# Mutating a nanobody against a bacterial HTH ArsR-type domain-containing protein

The target, a bacterial HTH ArsR-type domain-containing protein: MPPRTYHHPDTDEIAIPRVLFALSEPLRLNMVRMLAEQGETDSIDLGPELPRSTLTHHTSLLRESGVVFVRAEGRKCMIRLREDDLEARFPGLLGTVLTGYESAADDRGEADA

The starting nanobody, numbered sequentially rather than by an antibody scheme: QWQLVESGGGLVQAGGSLRLSCTASGFTSGIPVMGWYRQTAGNEREWVAFILDNGNTFYADSVKGRFTISRDNAKNTVYLQMNSLKPEDTAVYYCAALAPVSRRSGGLYLYWGQGTPVTVSS

A model of the two together, with the target as the first chain:
């Protein structure tokens, strides 16, 4: 049974070290990229090959940091970015991190060849 | 290979000022986030300030209004101007950079310098 209530930090409780830690893991950063592209998504679709306990661990870290909002919808766990809250608290942070991720992939073409 | 080299630490009287700098080299792409952490003896590292490659800055409450972070993207250098220093600011200050993994798509990683000690005497 999923939890009835998810704890989320208020916007003014969001702390930059917690956000940077949440975004510094490859699986979580990819989940954030997917949410930025797709909008609100069922948690299982963010990591369909992950064990459920691993998926819950990562989505809980994203939730507790304030990067995502999680709500129950029947048996589903729906996840969305707290884009407006992050932008209000740390203007430009999320965009900078995602752009840096994409730029490094482009530059790697030389080194990987 | 990558390096983060800090300088500018030292001994200063309370109320004084110091300017730290940190030069990043050997990163294959731009560095989205640079900043400073500090560590006092027997405690965990705490964040001090971060700056984005677009110039936006963020400060811990304990230093807001006294410390100013800046960066020179052309030189991959970050600076921390520390004014109105207090004995509580005594710590080893570590340069930090949040940068993508260089080999393949993946997450970002926090890279750390060796640290530069700052002592503020009363």

All structures and binding outcomes described here were predicted computationally, and none was measured.

## Leu98Phe

With Leu98Phe in the nanobody's CDR3, predicted affinity rose sharply. The leucine had only grazed target Leu20, Ser24 and Val97, whereas the phenylalanine packed against them and reached Leu23. Binder Tyr109 also settled against target Ser24. The larger ring probably filled a mostly hydrophobic hollow between helices, and this candidate became the baseline.

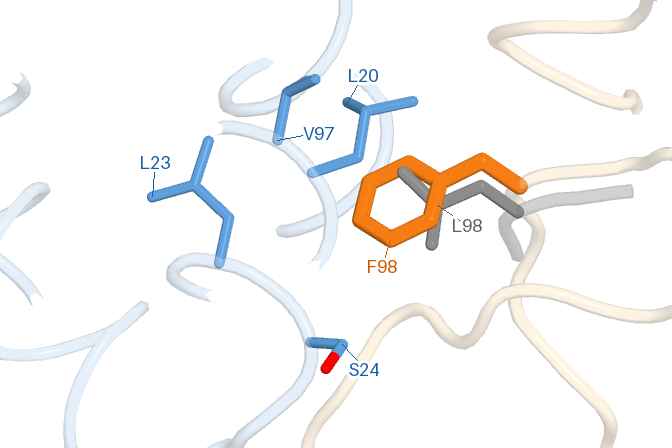
Leu98Phe, with the old side chain in gray, the new one in orange, and target Leu20, Leu23, Ser24 and Val97 in blue. These views use one predicted model apiece and draw its polar contacts as dashes; the text goes by what most predictions agree on, which may be fewer bonds.

## Gly107Leu

Computed binding went down steeply with Gly107Leu in CDR3. The leucine rested on target Pro26, which the glycine had only brushed, but binder Tyr109 lost its packing on target Ser24 and Pro26. The new side chain may have displaced a more useful neighbor, and Gly107 stayed.

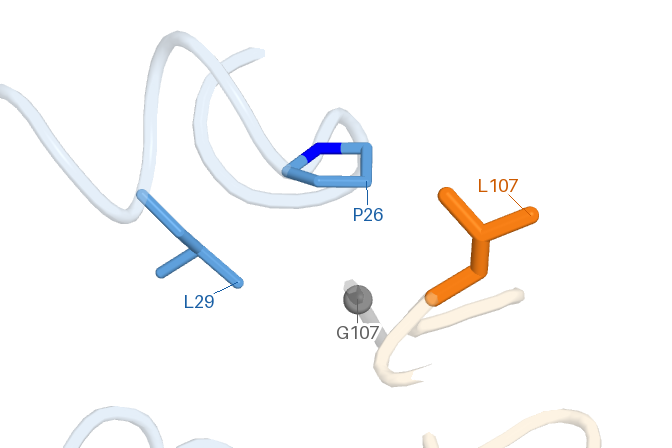
Gly107Leu beside target Pro26 and Leu29.

## Gly106Tyr

Gly106Tyr, in the same loop, was expected to reduce affinity. The glycine had made glancing contact with target Pro26, Tyr101 and Arg108. The tyrosine lay against that arginine, while binder Tyr109 came away from target Ser24. Fitting the ring may have shifted the loop, and the mutation was dropped.

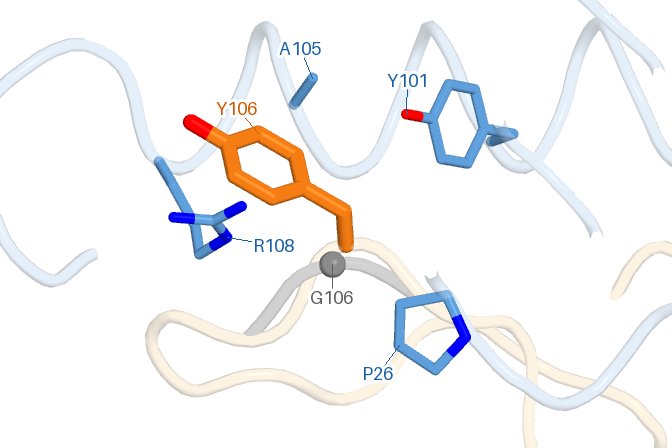
Gly106Tyr with target Pro26, Tyr101, Ala105 and Arg108.

## Leu108His

The CDR3 mutation Leu108His was computed to be unfavorable. Histidine preserved the leucine's contact with target Tyr101, and its backbone formed a hydrogen bond with that of target Ser24. However, binder Tyr109 parted from Ser24 and Pro26. The bond apparently could not repay the lost packing and added polarity, so Leu108 remained.

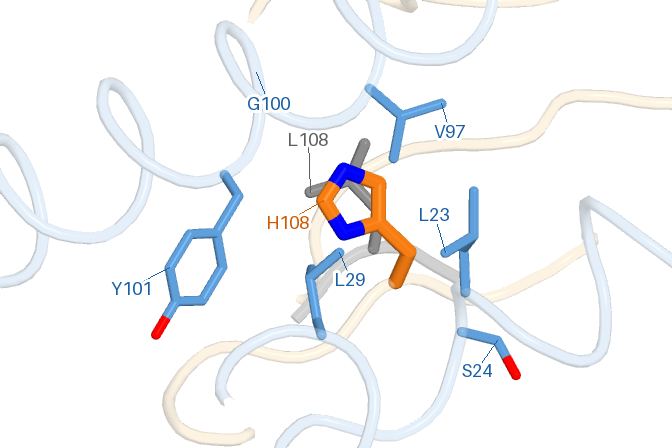
Leu108His among target Leu23, Ser24, Leu29, Val97, Gly100 and Tyr101.

## Phe98Met

Predicted affinity fell with Phe98Met. Methionine still met target Leu23, Ser24 and Val97 but gave up Leu20, and binder Tyr109 lost Ser24. A flexible chain probably filled this hollow less completely than the flat ring, which was retained.

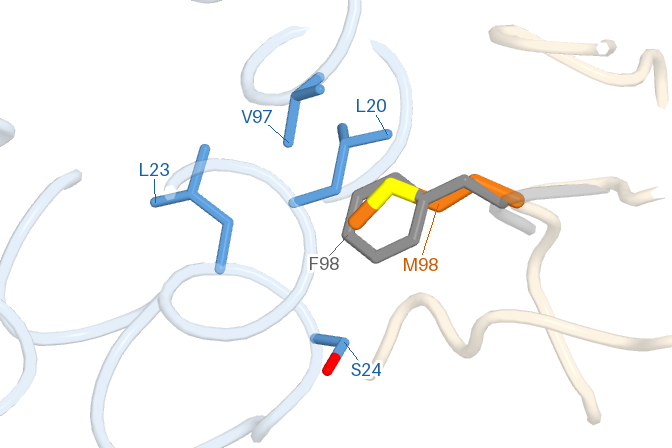
Phe98Met facing target Leu20, Leu23, Ser24 and Val97.

## Phe58Leu

In CDR2, Phe58Leu was expected to hurt binding badly. Phenylalanine had spanned target Ile16 and the loop residues Phe90 and Pro91. Leucine no longer packed on Pro91, and binder Tyr109 also lost target Pro26. The ring's breadth seemed necessary to cover this nonpolar patch, and the baseline stood.

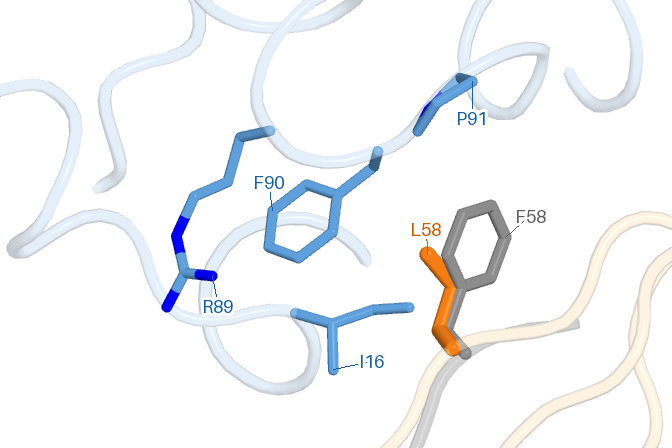
Phe58Leu near target Ile16, Arg89, Phe90 and Pro91.

## Gly106Glu

Gly106Glu left computed binding essentially unchanged. Like glycine, the glutamate only skimmed target Pro26, Tyr101 and Arg108, with no salt bridge evident despite the nearby positive charge. Binder Pro32 and Arg103 gained contacts with target Thr96 and Asp107, respectively, without apparent benefit. The mutation was not carried forward.

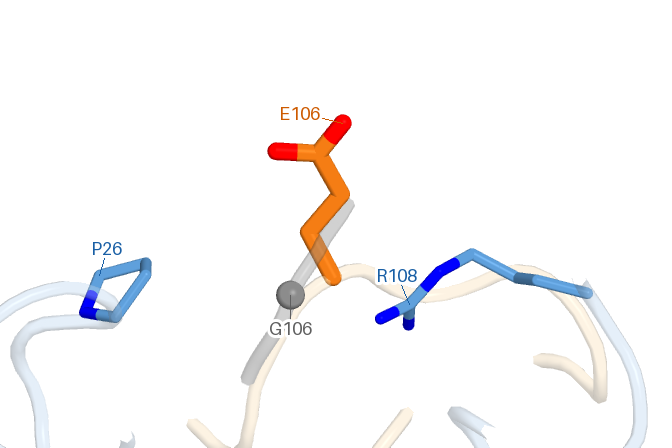
Gly106Glu alongside target Pro26 and Arg108.

## Phe58Tyr

Computed binding went down with Phe58Tyr. The ring stayed on target Ile16 and Phe90, but packing against Pro91 gave way to a hydrogen bond with its backbone. Elsewhere, binder Pro32 gained target Thr96 and binder Tyr109 lost target Ser24. Together with the leucine result, this suggested that nonpolar contact with Pro91 mattered, and Phe58 was kept.

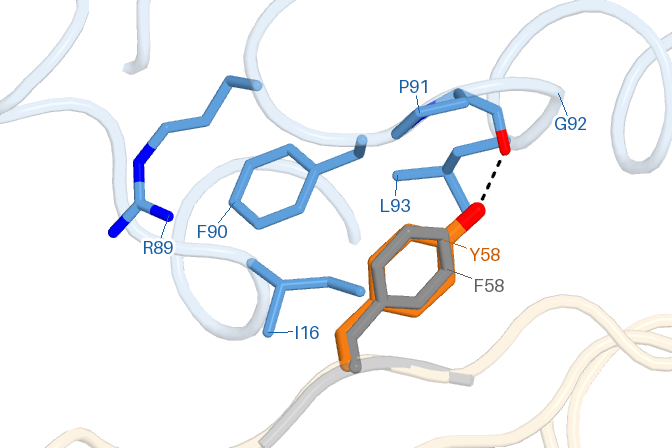
Phe58Tyr with target Ile16 and the stretch from Arg89 to Leu93.

## Phe98Trp

Phe98Trp was computed to be strongly unfavorable. Tryptophan held on to target Leu20 and Ser24 but exchanged Leu23 and Val97 for Phe21. Binder Leu108 also lost target Tyr101, and binder Tyr109 lost target Ser24 and Pro26. The indole was probably too large for the hollow and unseated the neighboring part of CDR3. Phenylalanine stayed in the baseline.

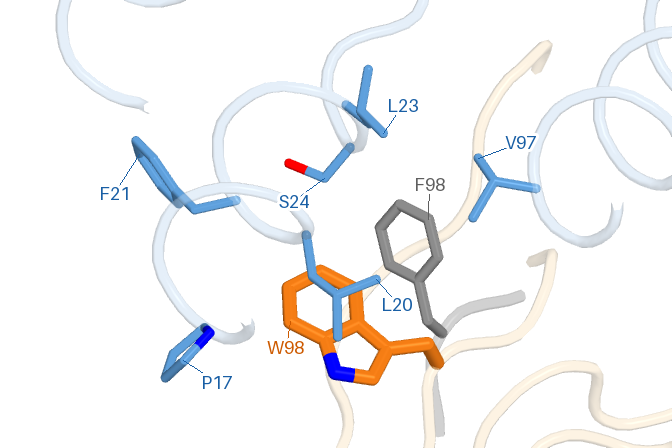
Phe98Trp among target Pro17, Leu20, Phe21, Leu23, Ser24 and Val97.

## Arg104Gly

With Arg104Gly in CDR3, predicted affinity rose. The binder's arginine had made only marginal contact with target Arg108, and the glycine scarcely reached target Ala104, so packing did not explain the gain. Removing a positive charge near another arginine may have helped, as may the extra backbone freedom. This candidate, which also carried Leu98Phe, became the baseline.

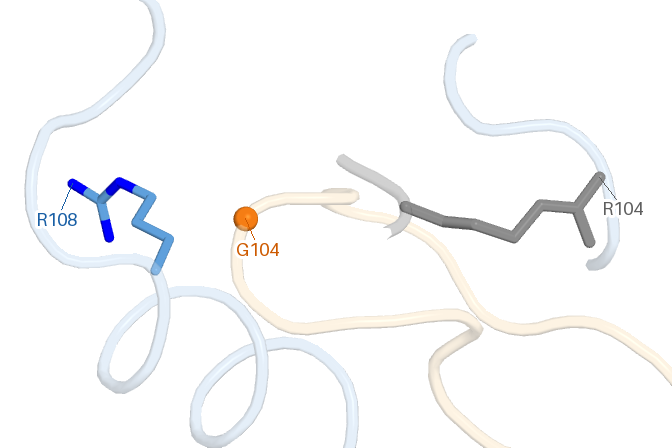
Arg104Gly near target Arg108, with the earlier binder superimposed on the new pose.

## Asn56Leu

Asn56Leu in CDR2 was expected to reduce affinity. The asparagine had hydrogen-bonded to the backbone of target Pro91, whereas leucine simply leaned on that proline. A polar partner seemed to suit this bit of target backbone better than extra hydrocarbon, and Asn56 was retained.

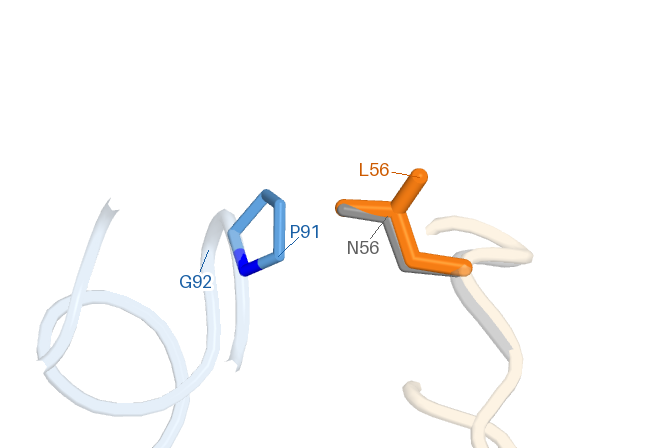
Asn56Leu next to target Pro91 and Gly92.

## Phe50Val

Predicted affinity held about level with Phe50Val in CDR2. The phenylalanine had packed against target Ile16 and Leu20, while valine hardly reached Ile16, and binder Phe58 lost its own Ile16 contact. These interactions apparently contributed less than their appearance suggested. With nothing gained, the baseline stayed.

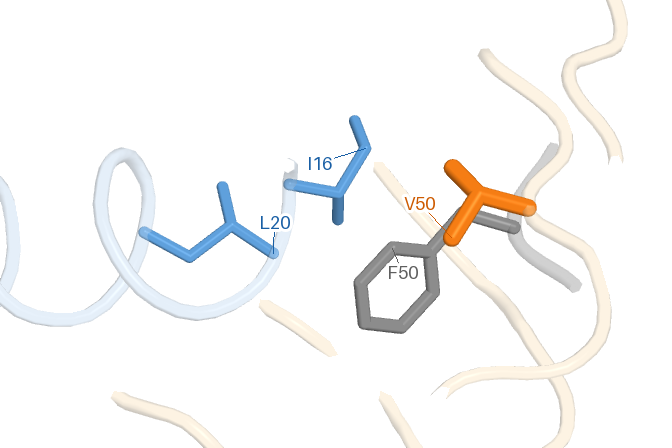
Phe50Val opposite target Ile16 and Leu20.

## Phe50Ile

Phe50Ile made little difference to computed binding. Isoleucine maintained packing on target Ile16 but not Leu20, and binder Phe58 again came off Ile16. Position 50 thus seemed tolerant of smaller hydrophobic residues, although phenylalanine remained in the baseline.

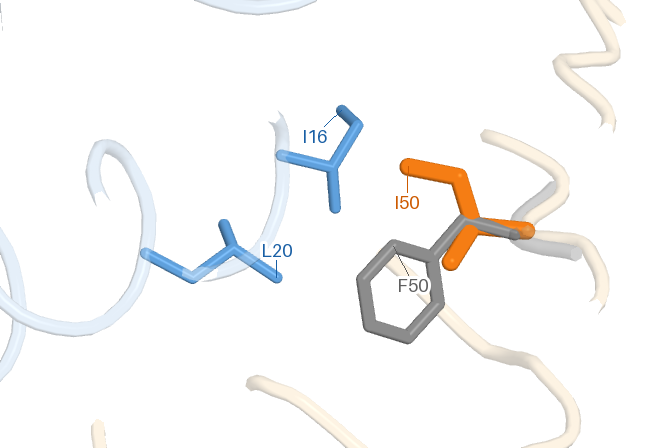
Phe50Ile with target Ile16 and Leu20.

## Val33Ser

The CDR1 mutation Val33Ser sent predicted affinity down sharply and was discarded. Valine had touched target Leu20 and Leu93 only lightly, yet with serine the complex could not be modelled reliably, leaving no new contacts to interpret. The valine may have sheltered the hydrophobic interface or supported the nanobody's loops.

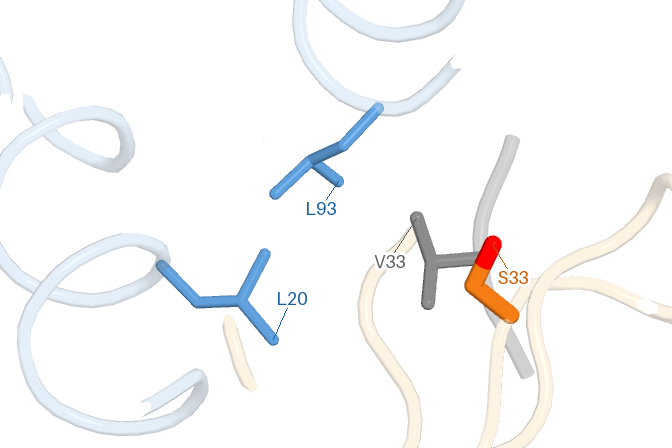
Val33Ser near target Leu20 and Leu93.

## Leu52Trp

Leu52Trp in CDR2 was expected to hurt binding severely. Leucine had nestled against target Gly92, Leu93 and Thr96, where a loop entered a helix. The tryptophan candidate yielded no trustworthy binding geometry, so crowding by the indole was only a plausible explanation. Leu52 stayed.

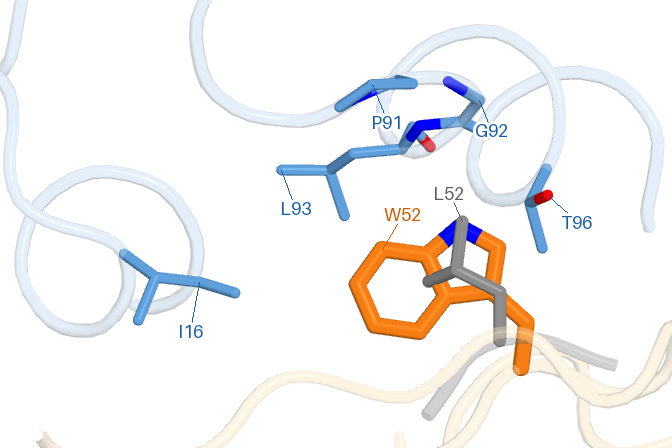
Leu52Trp with target Ile16, Pro91, Gly92, Leu93 and Thr96.

## Phe58Val

Computed binding dropped far below the baseline with Phe58Val, which was set aside. Valine kept target Phe90 but lost Ile16 and Pro91, probably because it was too short to bridge them. Every replacement tried here had given up packing on Pro91, and each had lowered predicted affinity.

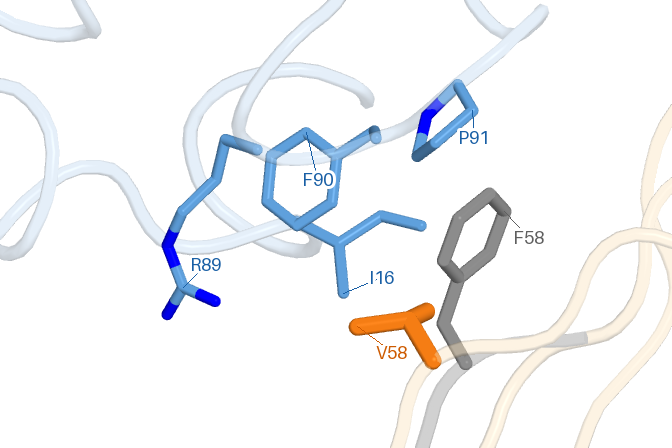
Phe58Val facing target Ile16, Arg89, Phe90 and Pro91.

## Tyr109Trp

Tyr109Trp in CDR3 was computed to be highly unfavorable. Tyrosine had rested on target Pro26, a common pairing of aromatic ring and proline, whereas tryptophan found no consistent contact with the target. The bulkier ring presumably could not take up the same position, and Tyr109 was kept.

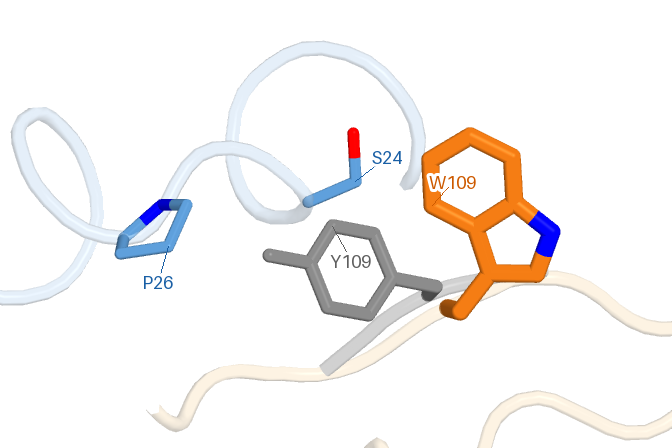
Tyr109Trp beside target Ser24 and Pro26.

## The resulting design and what the target favored

The best design was Leu98Phe+Arg104Gly, with a confidently modelled interface and predicted affinity far above that of the starting nanobody.

Its sequence: QWQLVESGGGLVQAGGSLRLSCTASGFTSGIPVMGWYRQTAGNEREWVAFILDNGNTFYADSVKGRFTISRDNAKNTVYLQMNSLKPEDTAVYYCAAFAPVSRGSGGLYLYWGQGTPVTVSS

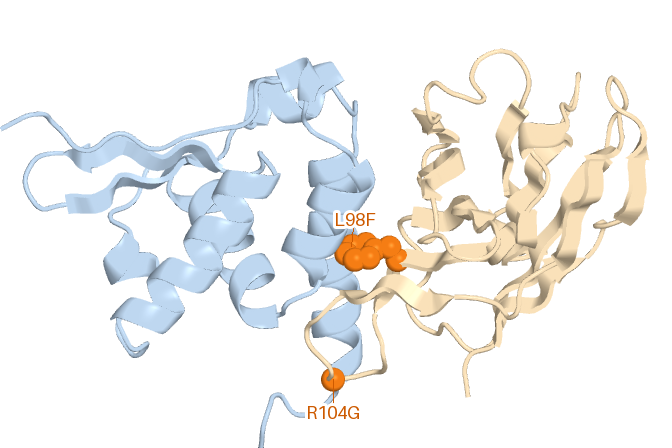
The whole final complex, with the target in pale blue, the binder in pale orange and the Leu98Phe+Arg104Gly changes as orange spheres.

The predictions favored a largely hydrophobic interface with closely matched side-chain sizes. In CDR3, that meant phenylalanine at 98 against target Leu20, Leu23, Ser24 and Val97, leucine at 108 against target Leu29, Val97, Gly100 and Tyr101, and tyrosine at 109 on target Pro26. Glycine was preferred to arginine at 104.

In CDR2, they favored phenylalanine at 58 across target Ile16, Phe90 and Pro91, a medium-sized aliphatic residue at 52, and a hydrogen-bond donor at 56. Position 50 accepted smaller hydrophobic residues, whereas Val33 in CDR1 mattered despite its light contact. Binder Trp47 covered target Ile16 and Pro17, and binder Pro100 met target Ala104, but neither was varied.

The predictions argued against tryptophan at binder positions 52, 98 and 109, tyrosine at 106, leucine at 107, and more polar replacements at 33, 58 and 108. A new contact or hydrogen bond was not expected to help when it came at the cost of packing by Phe58, Phe98 or Tyr109.